# Substitutions in a nanobody against an integrase catalytic region

The target was the catalytic region of an integrase from Candidatus Scalindua japonica, possibly a single domain of the full protein. Its binding site combined strands rich in aromatic side chains with neighbouring loops and helical segments that offered hydrogen-bond partners.

Target sequence: MPRRKKVSKVKGRRICQNRTISKPDELWELDLKYGYIHGEERFYFILIIIDVFVRYVVNYHIGLSCTGKDLVLALNIAVEKHKLDTNQLIIRSDNGSQMTSKVFIKNMESYNNEVIHELIPPATPNKNAHVEAFNSILEIEFMQVRYFHSYGQAYDETIEFIDKYNTERIHGLLNWNTPIEARKAYLNGGNLG

Starting nanobody: QVQLQESGGGLVQPGGSLRLSCAASGRIFSNDLMSWFRQAPGKEREFVATAMVGSGQTFYADSVQGRFTVSRDNAKNTVYLQMNSLKPEDTAVYYCAILQPSGGPLEYRYWGQGTQVTVSS

Predicted structure:
């Protein structure tokens, strides 16, 4: 019998799974939201990277553009700053254009399976629910109540809002702690008190 | 490559309502914005409303806030503009456009042909 030529495996994209999350830096969720600059009649981007366990924004990208390079830069900064030595980190997103870029795919390969990407299929809306909860807070408490005259104003106020969210906003699900308090408690070997 | 087709324009009396549709074909991403613009004779094209494909995040120009509602049907890749309490100043050609994130300045690269809305007694 003639031998069949081996077909090389093409690494497929991982589909999100139900996961039990027990501490920070096991699962981060990514999403993109738009802000509007009334005085310039144009949009700006807000890309959020959020730790789902402690509801902490680990990094973000704010800009007049949001490319695969912007995502990679924001993600690499977050991973270097917050990376755990022994844990595999899962990052989860929908299939936005940035996640299909060559630069993003090459970056994920460079993590050598210490950080892996899971894709949320179009028919599974609840799998990105944690970033959607943050985006609802951002929309209701910030976007709907602000008028921006310029990109510079929008940029500064968005950063301020995210910082205050992490350091000042208490959550019932975090036993009425802020995201940064909850993160510190778990990273110091404890749990919420 | 994205193609956009508007429909639903027409003649209506002041105070009346119209519903515009924009059907998109081609590759559409969850973080794209499907937007409505309009251009009255002798005026520059202006933003009217938009919806984000995935989340449904919406924005409205001040001149239409409270009177117009944008919505989407994800299964059909279609965005709608429900226009209520129409005024003569709403008379314009209404265009659908899509913003896809890219490197560099934000830019609407794909536009529909436009549909005429005329509000007069």
């Amino acid at each position: 019998m003639p031998r069949r030529k081996k077909v090389s495996k093409v690494k497929g994209r991982r589909i999100c799974q139900n996961r039990t999350i027990s501490k920070p830096d096991e699962l981060w969720e990514l999403d993109l939201k738009y802000g509007y600059i009334h005085g310039e009649e144009r949009f700006y981007f807000i890309l959020i990277i959020i730790d789902v366990f402690v509801r902490y924004v680990v990094n973000y990208h704010i800009g007049l553009s949001c490319t695969g390079k912007d995502l990679v830069l924001a993600l690499n900064i977050a991973v270097e700053k917050h990376k755990l030595d022994t844990n595999q980190l899962i990052i989860r997103s929908d299939n936005g254009s940035q996640m299909t870029s060559k630069v993003f795919i090459k970056n994920m390969e460079s993590y050598n399976n210490e950080v892996i990407h899971e894709l949320i299929p179009p028919a599974t809306p609840n799998k990105n629910a944690h970033v959607e909860a943050f985006n609802s807070i951002l929309e209701i408490e910030f976007m709907q109540v602000r008028y921006f005259h310029s990109y510079g104003q929008a940029y500064d106020e968005t950063i301020e809002f995210i910082d205050k969210y992490n350091t000042e906003r208490i959550h019932g699900l975090l036993n009425w702690n802020t995201p940064i308090e909850a993160r510190k408690a778990y990273l110091n070997g404890g749990n919420l008190g | 490559q994205v193609q956009l087709q508007e429909s639903g324009g027409g003649l209506v009396q002041p105070g009346g309502s119209l519903r515009l549709s924009c059907a998109a074909s081609g590759r559409i991403f969850s973080n794209d914005l499907m937007s409505w613009f309009r251009q009255a004779p002798g005026k520059e094209r202006e933003f009217v409303a938009t919806a984000m494909v995935g989340s449904g995040q919406t924005f409205y120009a001040d001149s239409v806030q409270g009177r117009f509602t944008v919505s989407r049907d994800n299964a059909k890749n279609t965005v709608y503009l429900q226009m209520n309490s129409l005024k003569p100043e709403d008379t314009a050609v209404y265009y659908c456009a899509i913003l896809q994130p890219s490197g560099g300045p934000l830019e609407y690269r794909y536009w529909g042909q436009g549909t005429q809305v005329t509000v007069s007694s």

All structures and binding effects described here were computed, not measured. Residues are numbered sequentially along each chain, without an antibody numbering scheme.

At the start, all three of the nanobody's binding loops (CDRs) met the target. In CDR1, F29, S30 and N31 lay along the target's stretch from D94 to Q98, while L33 rested on target Y34 and F43. In CDR2, M52, Q57 and F59 gathered around target Y34, and in CDR3, P101 and L106 reached target F45. Each design was made from the best one so far, the incumbent, and compared with it.

## L to M at position 33, M to V at position 52

These substitutions in CDR1 and CDR2 gave a better predicted binder, which became the incumbent. M33 kept leucine's contacts with target Y34 and F43, and V52 stayed against Y34, although binder F59 lost target G35. Flexible methionine and compact valine may have fitted around the tyrosine more comfortably, but neither was tested alone.

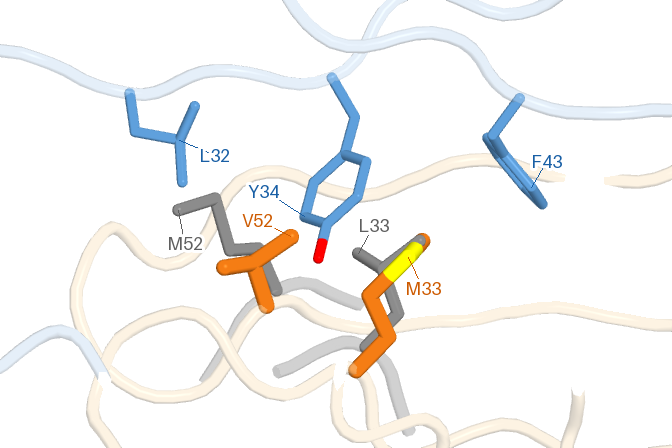
L to M at position 33 and M to V at position 52, with old side chains in gray, new ones in orange, and target L32, Y34 and F43 in blue. In every panel, a dashed line is a polar contact in that particular model; the text counts only contacts that most of the models share.

## F to Y at position 29, S to T at position 55

This design was a poorer predicted binder and was dropped. F29 in CDR1 had lain against target G96, S97 and T100, whereas S55 in CDR2 had no stable contact. The variant could not be placed reliably on the target. Tyrosine's added hydroxyl may have been hard to accommodate, though the threonine could also have contributed.

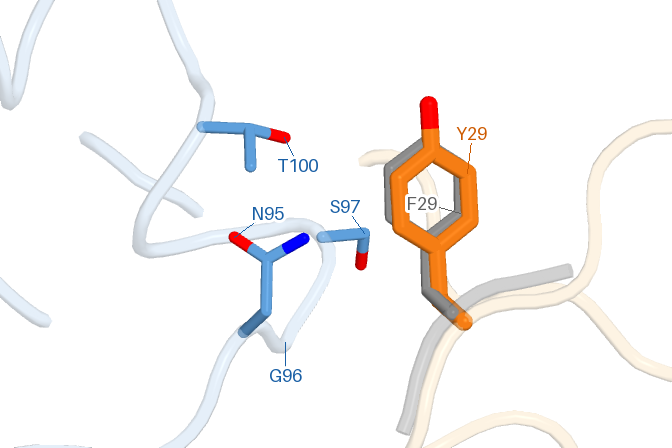
F to Y at position 29, beside target N95, G96, S97 and T100.

## P to R at position 105

Arginine at this CDR3 position made a better predicted binder and was carried forward. The proline had made no lasting contact, and R105 only grazed target S65. Elsewhere, binder G104 gained a backbone-to-backbone hydrogen bond with target C66, L99 met target F43, and F59 regained target G35. Binder S30 and N31 lost hydrogen bonds to target G96 and S97, respectively. Proline restricts the backbone, so its removal may have let the loop settle and mattered more than the new charge.

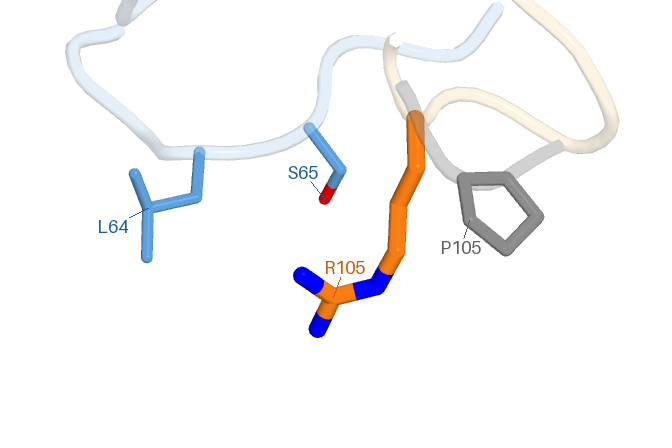
P to R at position 105, near target L64 and S65.

## M to Y at position 33, Y to F at position 108

Together these produced a far poorer predicted binder, and the incumbent stood. M33 had sat against target Y34 and F43, while Y108 in CDR3 had no regular partner. No dependable binding arrangement emerged. Since both leucine and methionine had fitted at 33, a rigid ring was plausibly too bulky there.

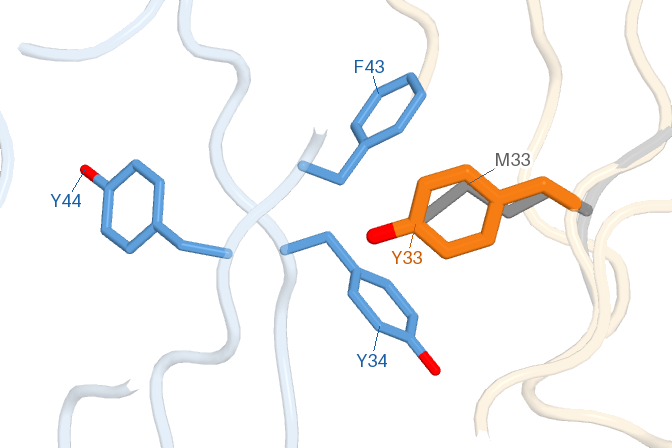
M to Y at position 33, with the variant overlaid on the earlier pose beside target Y34, F43 and Y44.

## L to W at position 99

With tryptophan in this part of CDR3, the nanobody was a far poorer predicted binder, so leucine stayed. L99 had contacted target F43, and the variant had no trustworthy pose. The large indole ring probably lacked room.

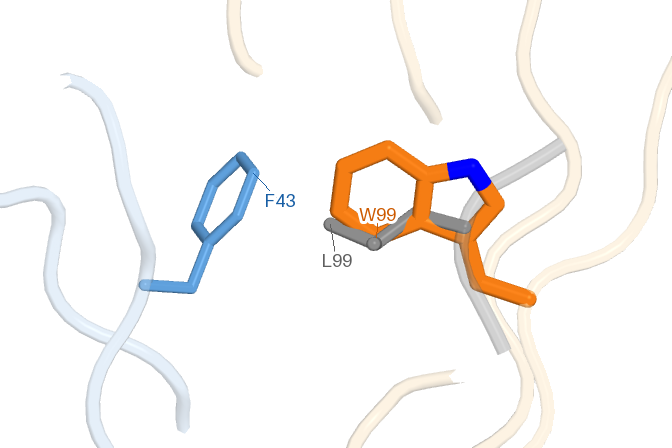
L to W at position 99, next to target F43.

## G to R at position 104

This CDR3 substitution yielded a much poorer predicted binder and was discarded. The glycine's backbone hydrogen bond to target C66 disappeared, leaving R104 merely brushing target L64 and S65. Binder L99 also lost target F43. Having no side chain, glycine may have permitted a close approach or backbone shape that arginine could not.

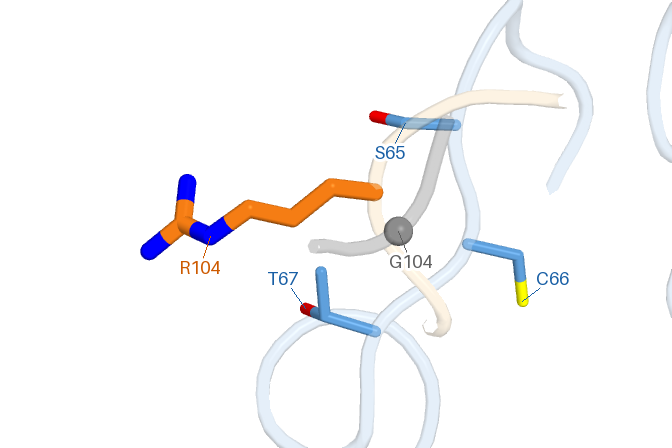
G to R at position 104, alongside target S65, C66 and T67.

## F to E at position 59, L to F at position 106

The pair made a far poorer predicted binder and was not kept. F59 had covered target Y34, G35, Y36 and F43, and L106 had nestled against target Y34, F43 and F45. The variant's placement was uncertain. Burying a charged glutamate on aromatic surface is generally costly, and phenylalanine may have crowded position 106, but the effects could not be separated.

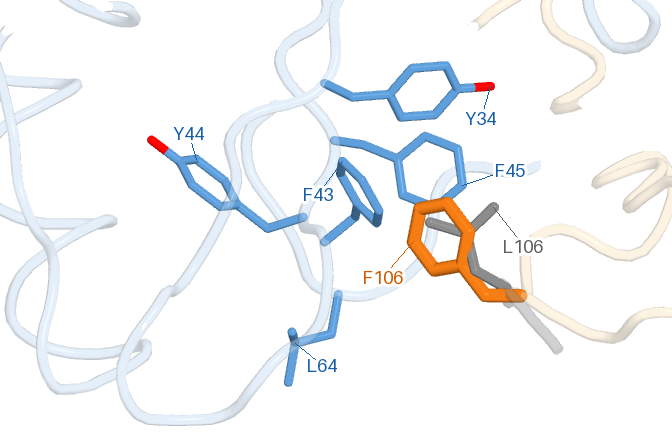
L to F at position 106, among target Y34, F43, F45 and L64.

## N to F at position 31, F to L at position 59

Compared with the incumbent, which remained, this was a far poorer predicted binder. N31 had touched target L32, formed a backbone hydrogen bond with Y34 and hydrogen-bonded to Q98. No reliable pose was found. Phenylalanine cannot reproduce an amide's hydrogen bonding, and leucine offers less flat surface than the F59 ring, so either change could have hurt.

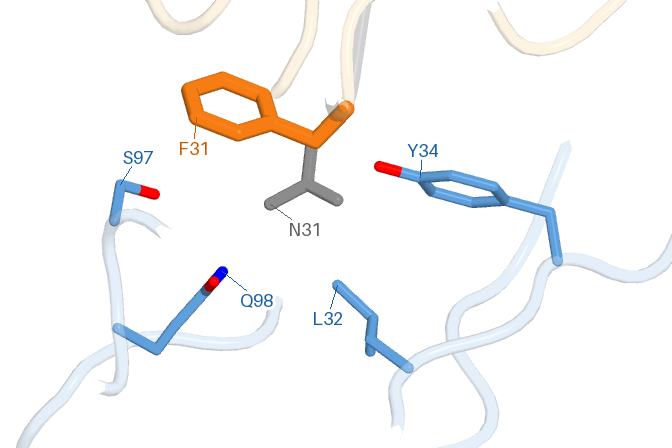
N to F at position 31, with the variant laid onto the earlier pose near target L32, Y34, S97 and Q98.

## Q to L at position 57, R to G at position 105

A much poorer predicted binder resulted, and both substitutions were set aside. Q57 had lain along target K33 and Y34 and hydrogen-bonded to the Y34 backbone, while R105 had skimmed target S65. The variant lacked a convincing pose. Loss of glutamine's polar tip was one possible cause, and extra flexibility in an already glycine-rich CDR3 was another.

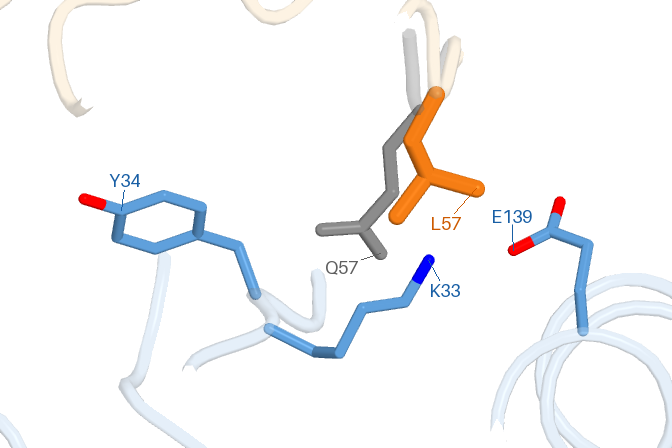
Q to L at position 57, with the variant superimposed on the earlier pose by target K33, Y34 and E139.

## L to Y at position 106, Y to D at position 108

These CDR3 changes gave a far poorer predicted binder, leaving the incumbent in place. L106 had fitted against target Y34, F43 and F45, and Y108 had no persistent contact. The complex could not be modelled with confidence. Tyrosine may have been too large or polar for leucine's place, or aspartate may have unsettled the loop.

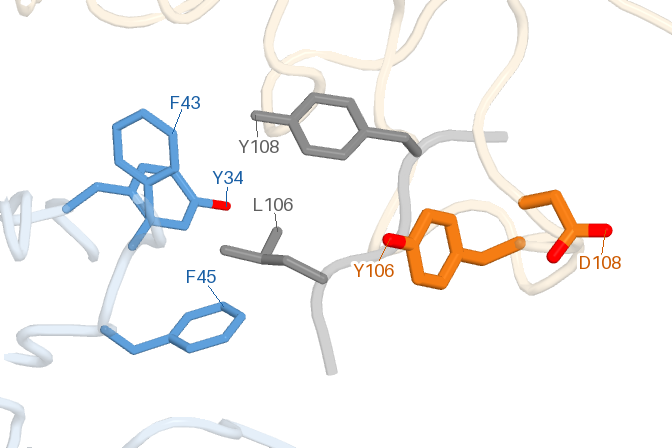
L to Y at position 106 and Y to D at position 108, with the variant overlaid on the earlier pose near target Y34, F43 and F45.

## I to L at position 28, P to V at position 101

This design was a better predicted binder and took over as incumbent. Neither residue at 28, in CDR1, held a contact with the target. P101 had by then only grazed target Y34, whereas V101 rested against target F45, although binder L99 lost target F43. Valine's hydrophobic contact was the more visible explanation, but it was not isolated from the change at 28.

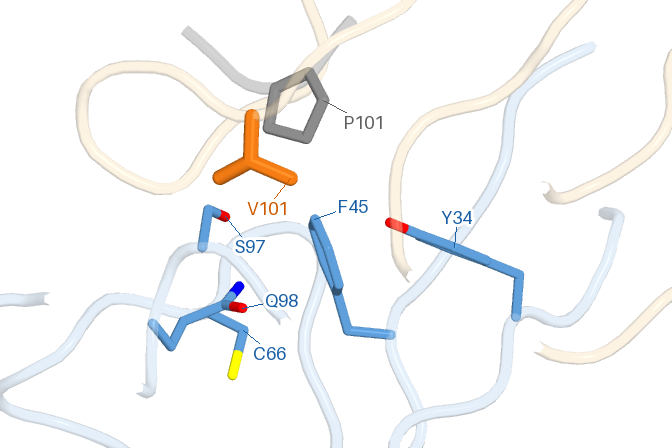
P to V at position 101, with target Y34, F45, C66, S97 and Q98.

## R to K at position 27, F to L at position 59

The outcome was a far poorer predicted binder, which was rejected. R27 in CDR1 had no stable partner, while F59 had spanned target Y34, G35, Y36 and F43. The variant could not be positioned reliably. Leucine at 59 had now accompanied a large setback in different pairings, suggesting that the ring mattered.

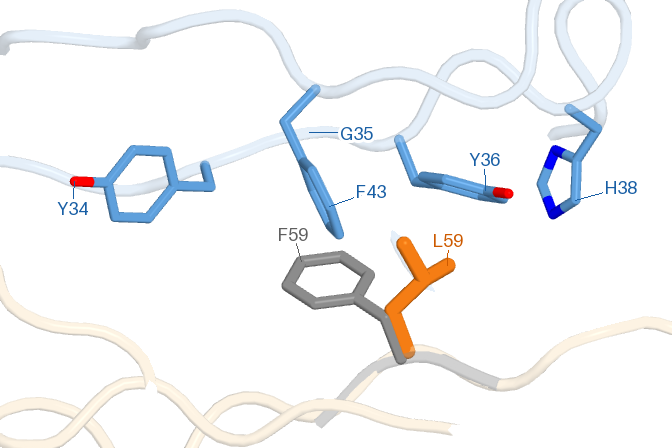
F to L at position 59, with the variant placed on the earlier pose beside target Y34, G35, Y36 and F43.

## L to A at position 99, G to D at position 103

These CDR3 substitutions made a better predicted binder, and both were retained. Position 99 had no consistent target contact before or after, and D103 brushed target T67 just as glycine had. The contacts did not explain the gain.

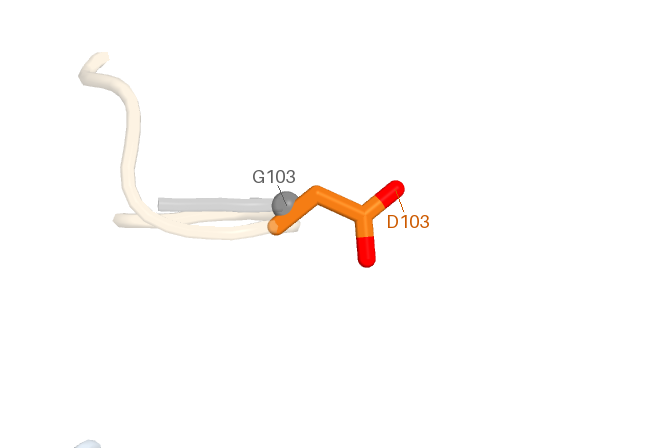
G to D at position 103, with no target residue close enough to draw.

## S to I at position 30, N to G at position 31

Changing these CDR1 neighbours gave a poorer predicted binder, so the incumbent held. In that incumbent, S30 hydrogen-bonded to target D94 and G96, and N31 to target Y34, S97 and Q98. Neither replacement kept a firm contact. Binder F29 also lost target S97, and L106 lost target Y34. In the framework, F47 gained target Y36 and F43 and D62 met target Y147, apparently too little to replace the polar network.

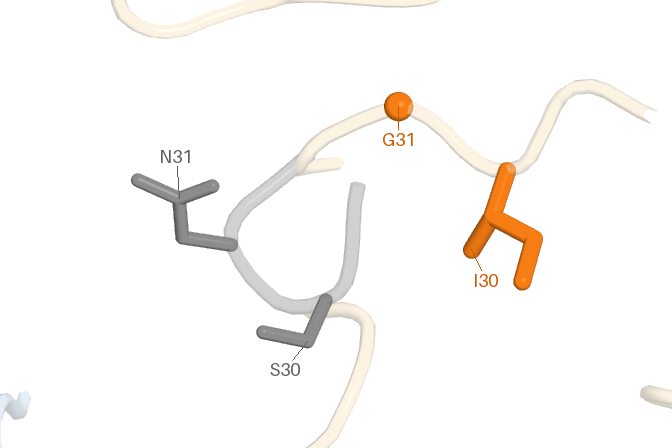
S to I at position 30 and N to G at position 31, with the old binder laid onto the new pose and no target residue near enough to draw.

## N to G at position 31, T to K at position 58

This combination was a far poorer predicted binder and went no further. G31 lost the asparagine's contacts, and the nanobody adopted a different pose. K58 in CDR2 lightly touched target Y155, where threonine had had no steady partner. The shift was consistent with N31 acting as an anchor, though lysine may have played a part.

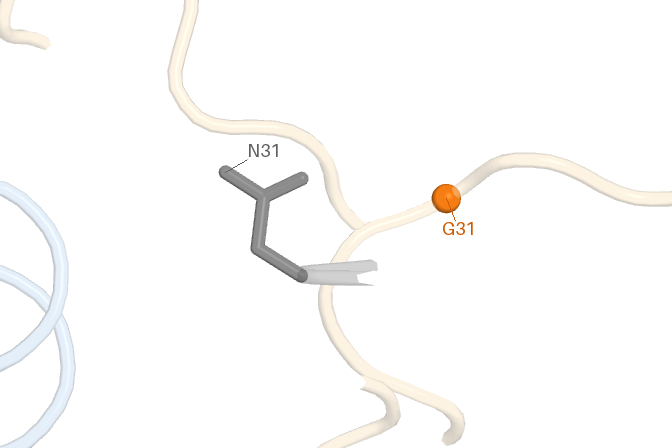
N to G at position 31, with the old binder overlaid on the new pose and no target residue within drawing range.

## G to T at position 104

Threonine made a much poorer predicted binder, and glycine was kept. T104 leaned on target T67 and binder F47 gained target F43, but the backbone hydrogen bond to target C66 was gone. Arginine had cost the same bond, which suggested that this position had little tolerance for a side chain.

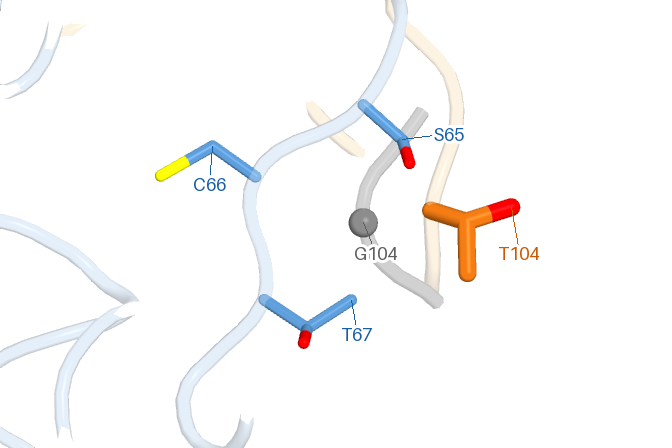
G to T at position 104, beside target S65, C66 and T67.

## R to T at position 27, L to F at position 106

The design was a far poorer predicted binder and did not replace the incumbent. T27 gave up arginine's glancing contact with target N95. L106 had contacted target Y34 and F43, whereas F106 met Y34 and F45, and binder N31 no longer rested against Y34. The larger ring may have disturbed the fit, although position 106 was never changed alone.

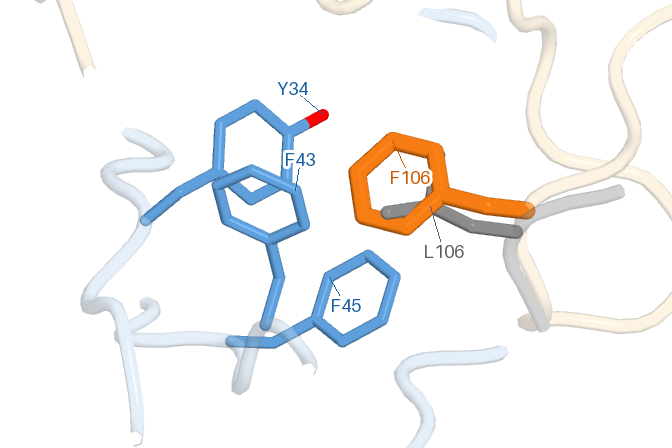
L to F at position 106, against target Y34, F43 and F45.

## The resulting nanobody

The best design carried L to M at position 33, M to V at 52, P to R at 105, I to L at 28, P to V at 101, L to A at 99 and G to D at 103. It was a far better predicted binder than the starting nanobody, with a confidently modelled interface.

Final sequence: QVQLQESGGGLVQPGGSLRLSCAASGRLFSNDMMSWFRQAPGKEREFVATAVVGSGQTFYADSVQGRFTVSRDNAKNTVYLQMNSLKPEDTAVYYCAIAQVSDGRLEYRYWGQGTQVTVSS

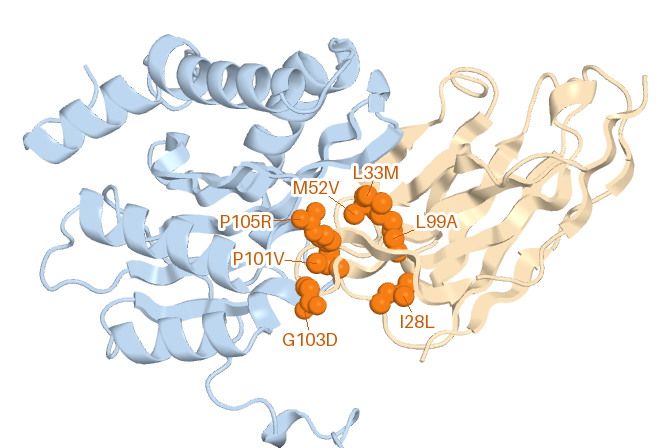
The whole final complex, with the target in pale blue, the binder in pale orange and side chains that differ from the start as orange spheres.

## What this target wanted from a binder

The predictions favored closely fitted hydrophobic cover for target Y34, F43 and F45: flexible M33, compact V52 and V101, aromatic F59 and aliphatic L106 on the binder. Around that patch they favored hydrogen bonding, from small polar S30 and N31 to the target's D94 to Q98 stretch, from Q57 to the target's Y34 backbone, and from G104 to the target's C66 backbone. Arginine was preferred to proline at binder position 105.

The clearest things to avoid, each tested alone, were tryptophan at binder position 99 and arginine or threonine at 104. With less certainty, because the substitutions came in pairs, the predictions also disfavored aromatic rings at 33 or 106, loss of the ring at 59, and removal of the polar side chains at 30, 31 and 57.